Designing a nanobody against an M48 peptidase

The target is a peptidase M48 domain-containing protein from Pseudomonadota, and the sequence used may represent just one domain.

Target sequence: MNAVCRRVLALGLASVFSGGAAAVQLAYEPTALDWTSGEVGRIGAETLQQTVAHAARHDRLGCVQHCDRLQRIFDRLVVEARQQTRRAALLPWSLTVLHQDDSGAFALPDGQVVVSETLIDDRGLSDEALAFVLAHEMAHSLLEHERQLLTAGRLLLPRLVERSVPDMYVEFEFNFGLLKTLEPVLHQGEYEADELGLLLAALAGYAPARQLEFMQNEVAEDDGRRPLAATHPAATQRLLRLQERLPLAWRLYEAARRDTAGRRP

The binder is a nanobody of 119 residues, with the binding loops CDR1, CDR2 and CDR3.

Starting sequence: QVQLVESGGGLVQAGGSLRLSCAASGYSFVRYGMGWYRQAPGKERELVAGISKGGNATYYADSVKGRFTISRDNAKNTVYLQMNSLKPEDTAVYYCAATFWKSLKVDYWGQGTQVTVSS

The predicted pose of the binder on its target:
Amino acid sequence: MNAVCRRVLALGLASVFSGGAAAVQLAYEPTALDWTSGEVGRIGAETLQQTVAHAARHDRLGCVQHCDRLQRIFDRLVVEARQQTRRAALLPWSLTVLHQDDSGAFALPDGQVVVSETLIDDRGLSDEALAFVLAHEMAHSLLEHERQLLTAGRLLLPRLVERSVPDMYVEFEFNFGLLKTLEPVLHQGEYEADELGLLLAALAGYAPARQLEFMQNEVAEDDGRRPLAATHPAATQRLLRLQERLPLAWRLYEAARRDTAGRRP
Amino acid sequence: QVQLVESGGGLVQAGGSLRLSCAASGYSFVRYGMGWYRQAPGKERELVAGISKGGNATYYADSVKGRFTISRDNAKNTVYLQMNSLKPEDTAVYYCAATFWKSLKVDYWGQGTQVTVSS
Repeated sequence: MNAVCRRVLALGLASVFSGGAAAVQLAYEPTALDWTSGEVGRIGAETLQQTVAHAARHDRLGCVQHCDRLQRIFDRLVVEARQQTRRAALLPWSLTVLHQDDSGAFALPDGQVVVSETLIDDRGLSDEALAFVLAHEMAHSLLEHERQLLTAGRLLLPRLVERSVPDMYVEFEFNFGLLKTLEPVLHQGEYEADELGLLLAALAGYAPARQLEFMQNEVAEDDGRRPLAATHPAATQRLLRLQERLPLAWRLYEAARRDTAGRRP
Repeated sequence: QVQLVESGGGLVQAGGSLRLSCAASGYSFVRYGMGWYRQAPGKERELVAGISKGGNATYYADSVKGRFTISRDNAKNTVYLQMNSLKPEDTAVYYCAATFWKSLKVDYWGQGTQVTVSS
């Protein structure tokens, strides 16, 4: 009897003890995101379409070297992601692969993930580290971090003018005071994505200790490389939090290994 | 290497029009918001107009709203600023800027182009 609980997404993973997380917790409440009315998802889909068209025009679209491993890893992660919530089961999860492109990896709000083979090759990513990277990005979609951030920002701005979803995107691109005020919310989102990503990839059969190699290498590379945004806390702090979750990740990994017949690619 | 190259600046009489262009290369243009900043002599650089990464939303400073229009052409990696009904106080160096939506800063700047509006 496989009795492992695969639904690891819980309000408990979104810590209520962080002072910077209060606005994030409010934004995650089931109805707090209703004002986005699906528009965030539509804008994300349009961004993906434009990303694909741009990459195709410059001969950067598609996988060249990692096709089978990327498909296998992503498919296993999608199985686990779909079990987390009813919304996640219905999301249009997809993987778009780029080559000779420095975009790294990112996810659009409704589960469309983009990854560049350049990231894989430059970092020499193992399957476990790659699974962690992809699961981390998928966790942003699962936890609706983009919608939460837009909502938190909208709540902080003067209410003299009603702001639409597009208005809030422009605010986040150009109102650096707002973003600086929300920096703790951005960092909390990264910690949550690390934690959920670790657990999802463990359920998908990727050894937790090998997953941490990604963040261990980030700590070792302390070369001043900046993420594209101030969304990434110090790598040392991220690694510490991941290490605290290892006992749970190991339990999930071992339980998933016992239930291997139906999940092996 | 990222490059933002402005063009279209110059001398124009008050009430006239100019169109600025900014050709971008070396990064994933469609993932960035694009903007125009200006800096008049003795003043701080200020955001004049911005357009979101999807092109679906724009921002305009109050001093230019209704007179300036920002647009982008993602196929050509180019952002434009159409400036109509120009006033002497619009005289400044105009800078193209690329901003990732959570960056806390402008990620890339152009070198600037001079706009001078004579009375």

The site is mostly helical, taking in target residues from I43 to H58, around E146, and from P166 to L186, along with F106 on a strand and loops near D102 and A230. Residues are numbered sequentially along each chain, without an antibody numbering scheme.

All structures and binding effects described here are computed, not measured. Each mutant is made from, and compared with, the parent, meaning the best design so far.

What does L104M do in the binder's CDR3?

Result: The mutant is predicted to bind more tightly and becomes the parent. Methionine lies against the same target residues as leucine did: L179, K180 and A230. Its flexible, unbranched chain may fit them more comfortably, but the contacts alone do not explain the gain.

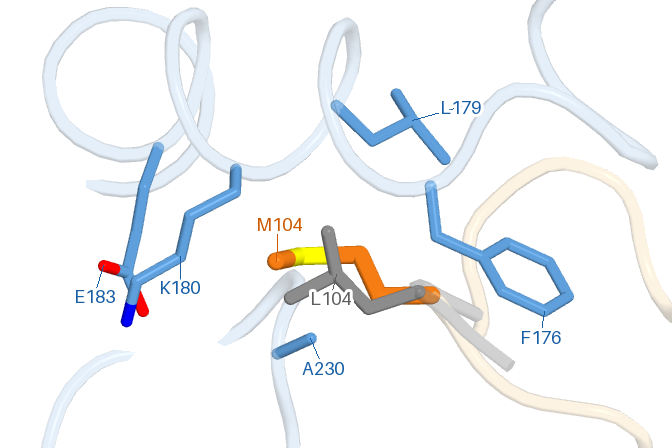
L104M is shown with the old side chain in gray, the new one in orange, and target residues, including L179, K180 and A230, in blue. In every panel, a dashed line is a polar contact in that particular model; the description keeps to bonds found in a majority of the models.

What happens when G54L in CDR2 is paired with W101Y in CDR3?

Result: The pair is predicted to boost binding, and both replacements are carried forward. Glycine only grazed the target's Q50, whereas leucine rests on E46, T47 and Q50 and hydrogen-bonds to Q50 through its backbone. Tyrosine gives up tryptophan's contact with target L149, keeps E146, Y169, F172 and E173, and adds a hydrogen bond to E146. Filling an empty spot and supplying a hydroxyl beside an acid could both help, and neither can be credited alone.

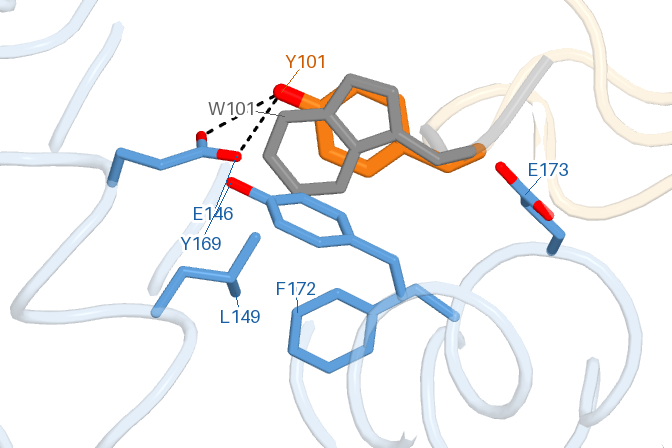
W101Y is shown with target residues E146, L149, Y169, F172 and E173.

How does G50T in CDR2 fare?

Result: This mutant is a poorer predicted binder, so the parent stays. Threonine settles against the target's F174, which glycine hardly reached, and binder K102 gains a backbone hydrogen bond with target F172. These added contacts do not account for the loss, though a branched side chain might strain the nanobody here.

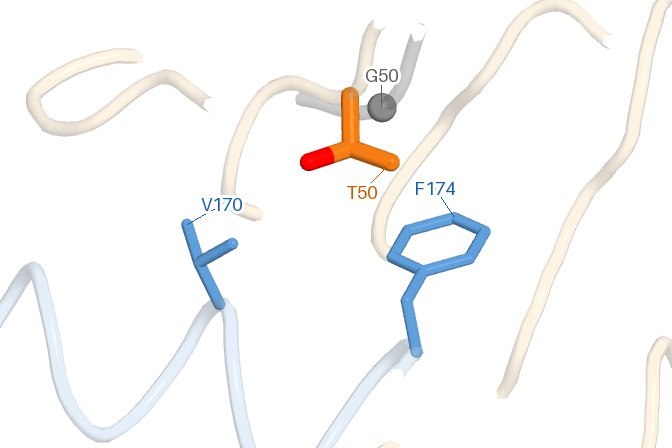
G50T is shown beside target residues V170 and F174.

What about V30Q in CDR1 with Y101L in CDR3?

Result: The mutant is predicted to bind more weakly and is set aside. Glutamine keeps valine's contact with target H54 and adds a hydrogen bond to it, while binder N77 loses its own bond to that histidine. Leucine retains only F172 among tyrosine's target partners, losing E146, Y169 and E173. A flat ring may suit this spot better, although the two replacements are not separated.

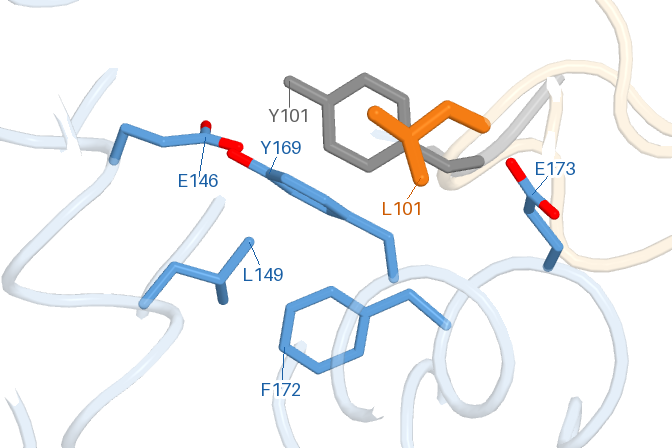
Y101L is shown among target residues E146, Y169, F172 and E173.

What follows from Y27V in CDR1 and I51F in CDR2?

Result: Together they are predicted to diminish binding, and neither is kept. Both positions only skim the target: 27 moves from D102 to H54, and 51 from E173 and F174 to V170 and F174. Elsewhere, binder R31, N74 and N77 lose hydrogen bonds to target S103, Q50 and H54, respectively. The effect may be indirect, arising from altered loop shapes.

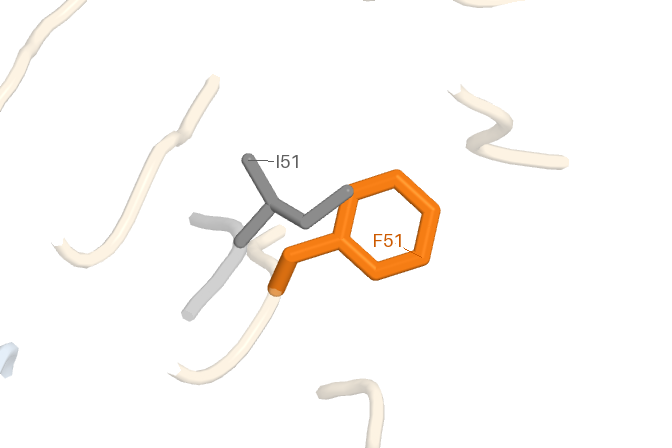
I51F is shown with no target residue near enough to be drawn.

How do L54Q in CDR2 and M104F in CDR3 work together?

Result: Predicted binding is about the same, and the parent is retained. Glutamine leaves leucine's target partners E46, T47 and Q50 for I43 and Y169. Phenylalanine keeps the contacts that methionine makes in this parent, with target L179, K180 and E183, and extends to L186 and T231. A loss at one position could offset a gain at the other, or both could be neutral.

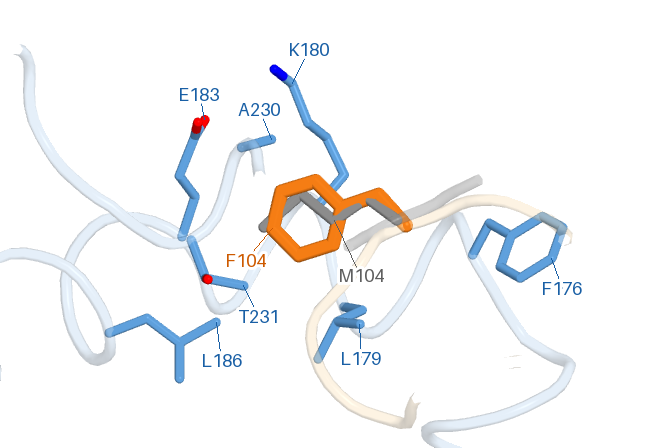
M104F is shown with target residues including L179, K180, E183, L186 and T231.

What comes of A57V in CDR2 with T99I in CDR3?

Result: The mutant is predicted to bind far worse and is dropped. Valine adds target D167 and V170 to alanine's contact with P166. Isoleucine touches target E173, F174 and F176, where threonine touched F176 and hydrogen-bonded to the backbone of E173. Crowding, or a backbone group left without its polar partner, may outweigh the extra contact.

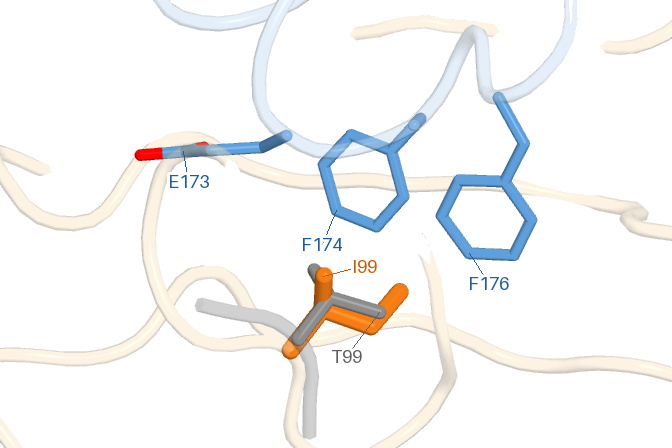
T99I is shown against target residues E173, F174 and F176.

What do G33A in CDR1 and S52T in CDR2 do?

Result: This mutant is a better predicted binder and becomes the parent. Alanine rests on target E173 and F174, and threonine on Y169, V170 and E173, a surface that glycine and serine only brushed. Binder K53 also gains a salt bridge with target E173. Each replacement adds just a methyl group, plausibly closing small gaps, though their separate shares are unknown.

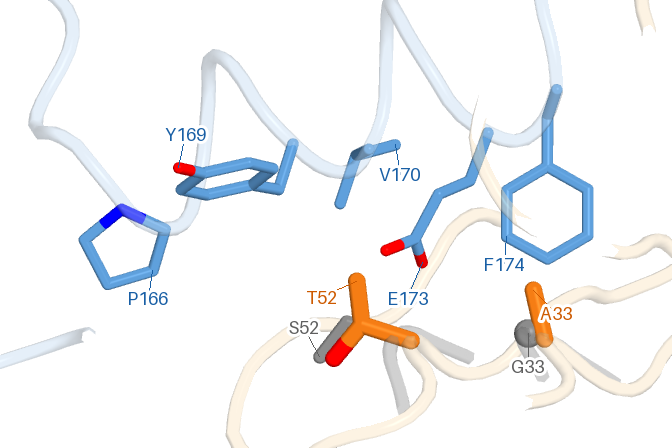
S52T and G33A are shown with target residues including Y169, V170, E173 and F174.

What is the effect of T99K in CDR3?

Result: The replacement is predicted to diminish binding and is not kept. Lysine trades threonine's contact with target F176 for a salt bridge with E173 and hydrogen bonds to the backbone of F172 and E173. Meanwhile, binder T52 and K53 lose their hold on E173. The long side chain seems to displace existing partners, so a new salt bridge need not be a net gain.

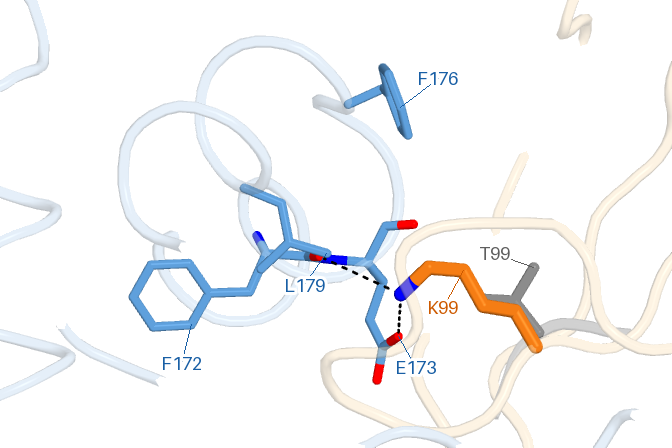
T99K is shown with target residues F172, E173, F176 and L179.

How does Y32I in CDR1 compare?

Result: Predicted binding is essentially unchanged, and the parent stays. Neither tyrosine nor isoleucine makes lasting contact with the target, which probably explains the tolerance.

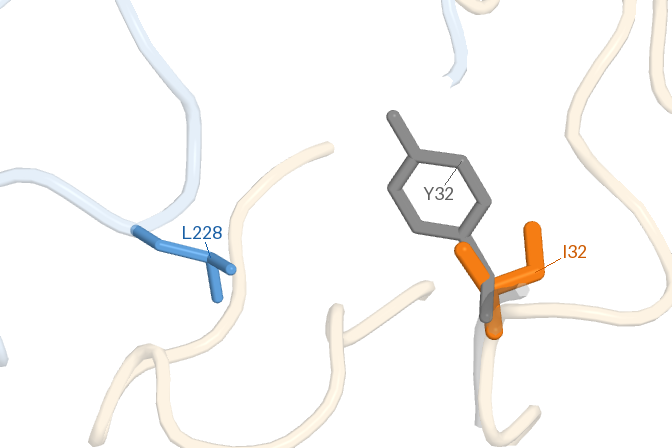
Y32I is shown with target residue L228.

What happens with L54F in CDR2 and V106A in CDR3?

Result: The mutant is predicted to bind much more weakly and is discarded. Phenylalanine keeps target T47 and the backbone hydrogen bond to Q50, but loses leucine's snug fit against E46 and Q50. Alanine scarcely reaches target F176, which valine covered, and binder K53 loses its bonds to target E173. An awkward ring, a new hydrophobic gap, or both could be responsible.

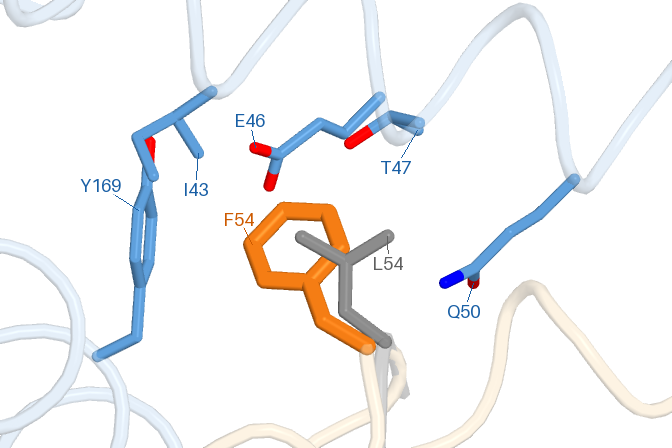
L54F is shown near target residues including E46, T47 and Q50.

What about Y27K in CDR1 with A57D in CDR2?

Result: The pair gives a poorer predicted binder, and neither is carried forward. Lysine keeps the contact with target R60 that tyrosine makes in this parent, and adds hydrogen bonds involving R60 and Q100. Aspartate sits on target V170 instead of alanine's P166, and binder N56 also loses P166. A charge on this nonpolar patch may be costly, as may lysine beside an arginine.

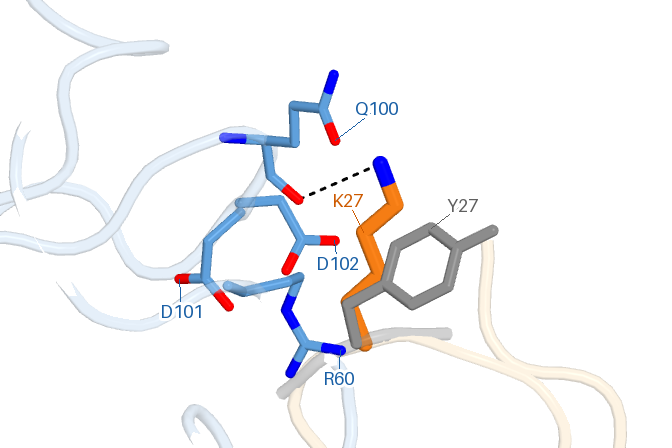
Y27K is shown with target residues R60, Q100, D101 and D102.

How do Y101W and M104E, both in CDR3, fare?

Result: The mutant is predicted to bind worse, leaving the parent in place. Tryptophan regains target L149 but lacks tyrosine's hydrogen bond to E146, and binder K102 loses its salt bridge to that acid. Glutamate keeps only L179 of methionine's target contacts and puts a negative charge near E183. Repulsion is a plausible contributor, though it is not isolated.

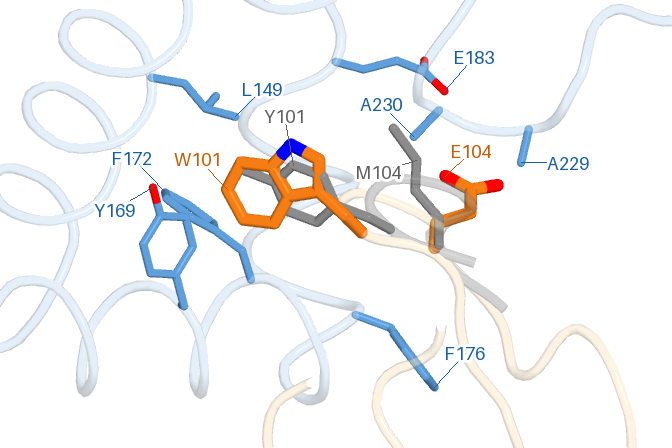
M104E and Y101W are shown with target residues including L149, Y169, F172 and E183.

What does N56D in CDR2 do alongside Y101W in CDR3?

Result: This mutant is a far poorer predicted binder and is set aside. Aspartate touches target P166, as asparagine did, but brings a like charge close to E46. Tryptophan leaves target E146 and Y169 for L149, F172, E173, L179 and L186. Binder K53 and K102 lose their salt bridges to target E173 and E146. Both repulsion and the bulkier ring may contribute.

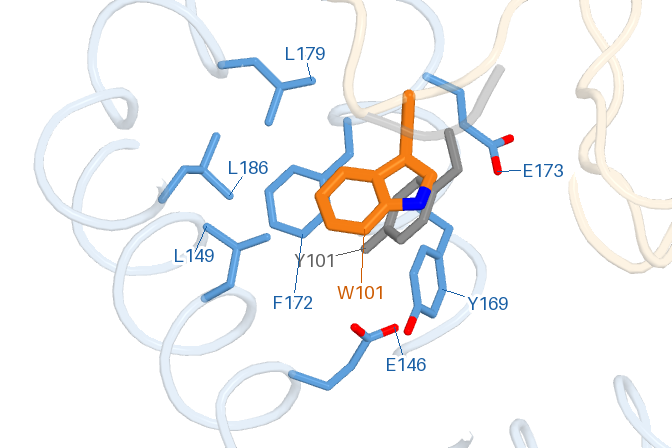
Y101W is shown among target residues including E146, L149, F172, L179 and L186.

What comes of Y101H with Y108F in CDR3?

Result: Predicted binding holds about level, and the parent is retained. Histidine keeps target Y169, loses E146 and F172, and hydrogen-bonds to E173. Neither residue at binder position 108 has a steady target contact. Tyrosine's bond to E146 thus appears dispensable, perhaps because another polar ring can find a different acid.

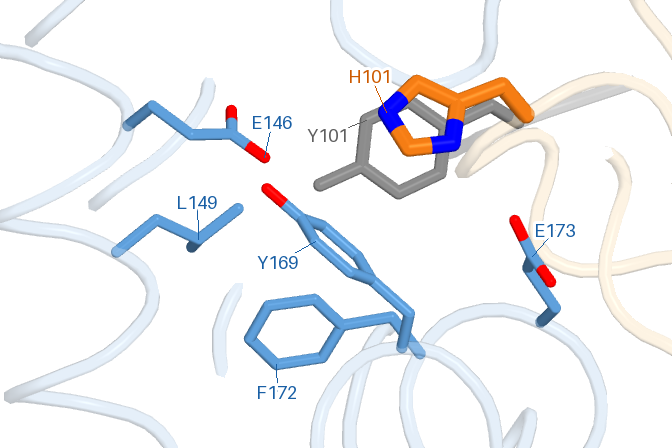
Y101H is shown with target residues including E146, Y169, F172 and E173.

What is the effect of T52S and K53S in CDR2?

Result: The mutant is predicted to bind more weakly and is not kept. Serine 52 only brushes the target surface around V170 and E173 that threonine covered. Serine 53 exchanges lysine's salt bridge and backbone hydrogen bond with target E173 for a backbone bond to Q50. Either the lost packing or the lost charge could matter.

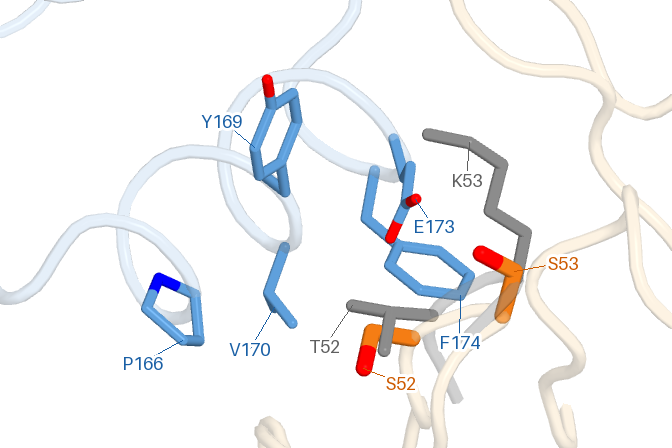
T52S and K53S are shown with target residues including Y169, V170 and E173.

The best design overall carries G33A, S52T, G54L, W101Y and L104M. It is predicted to bind far more tightly than the starting nanobody, and its interface is modelled with confidence.

Final sequence: QVQLVESGGGLVQAGGSLRLSCAASGYSFVRYAMGWYRQAPGKERELVAGITKLGNATYYADSVKGRFTISRDNAKNTVYLQMNSLKPEDTAVYYCAATFYKSMKVDYWGQGTQVTVSS

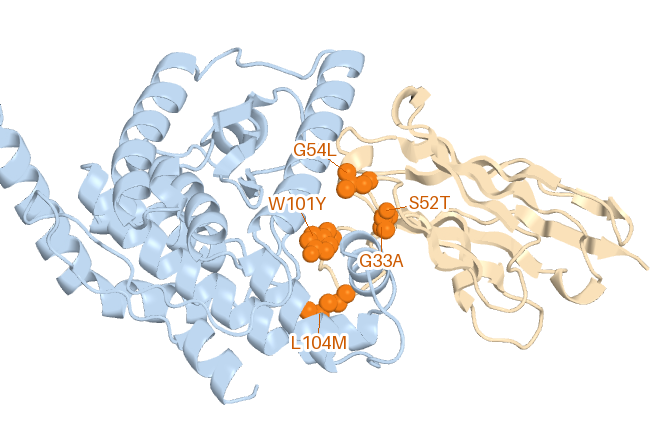
The final complex is shown with the target in pale blue, the binder in pale orange, and side chains that differ from the start as orange spheres.

What does this target want from a binder? With the caution that most replacements come in pairs, the predictions favor a close fit along the target helix from Y169 to F176: alanine at binder position 33, threonine at 52 and 99, and valine at 106. They favor leucine at 54 against target E46, T47 and Q50, and a polar ring at 101, tyrosine or possibly histidine. Position 104 suits methionine, or perhaps phenylalanine, against target L179 and K180. The best design also pairs lysines at 53 and 102 with target E173 and E146.

The predictions argue against acidic side chains at binder positions 56, 57 and 104, and against enlarging G50, A57 or T99. Additional contacts do not reliably improve predicted binding, especially when they displace existing ones.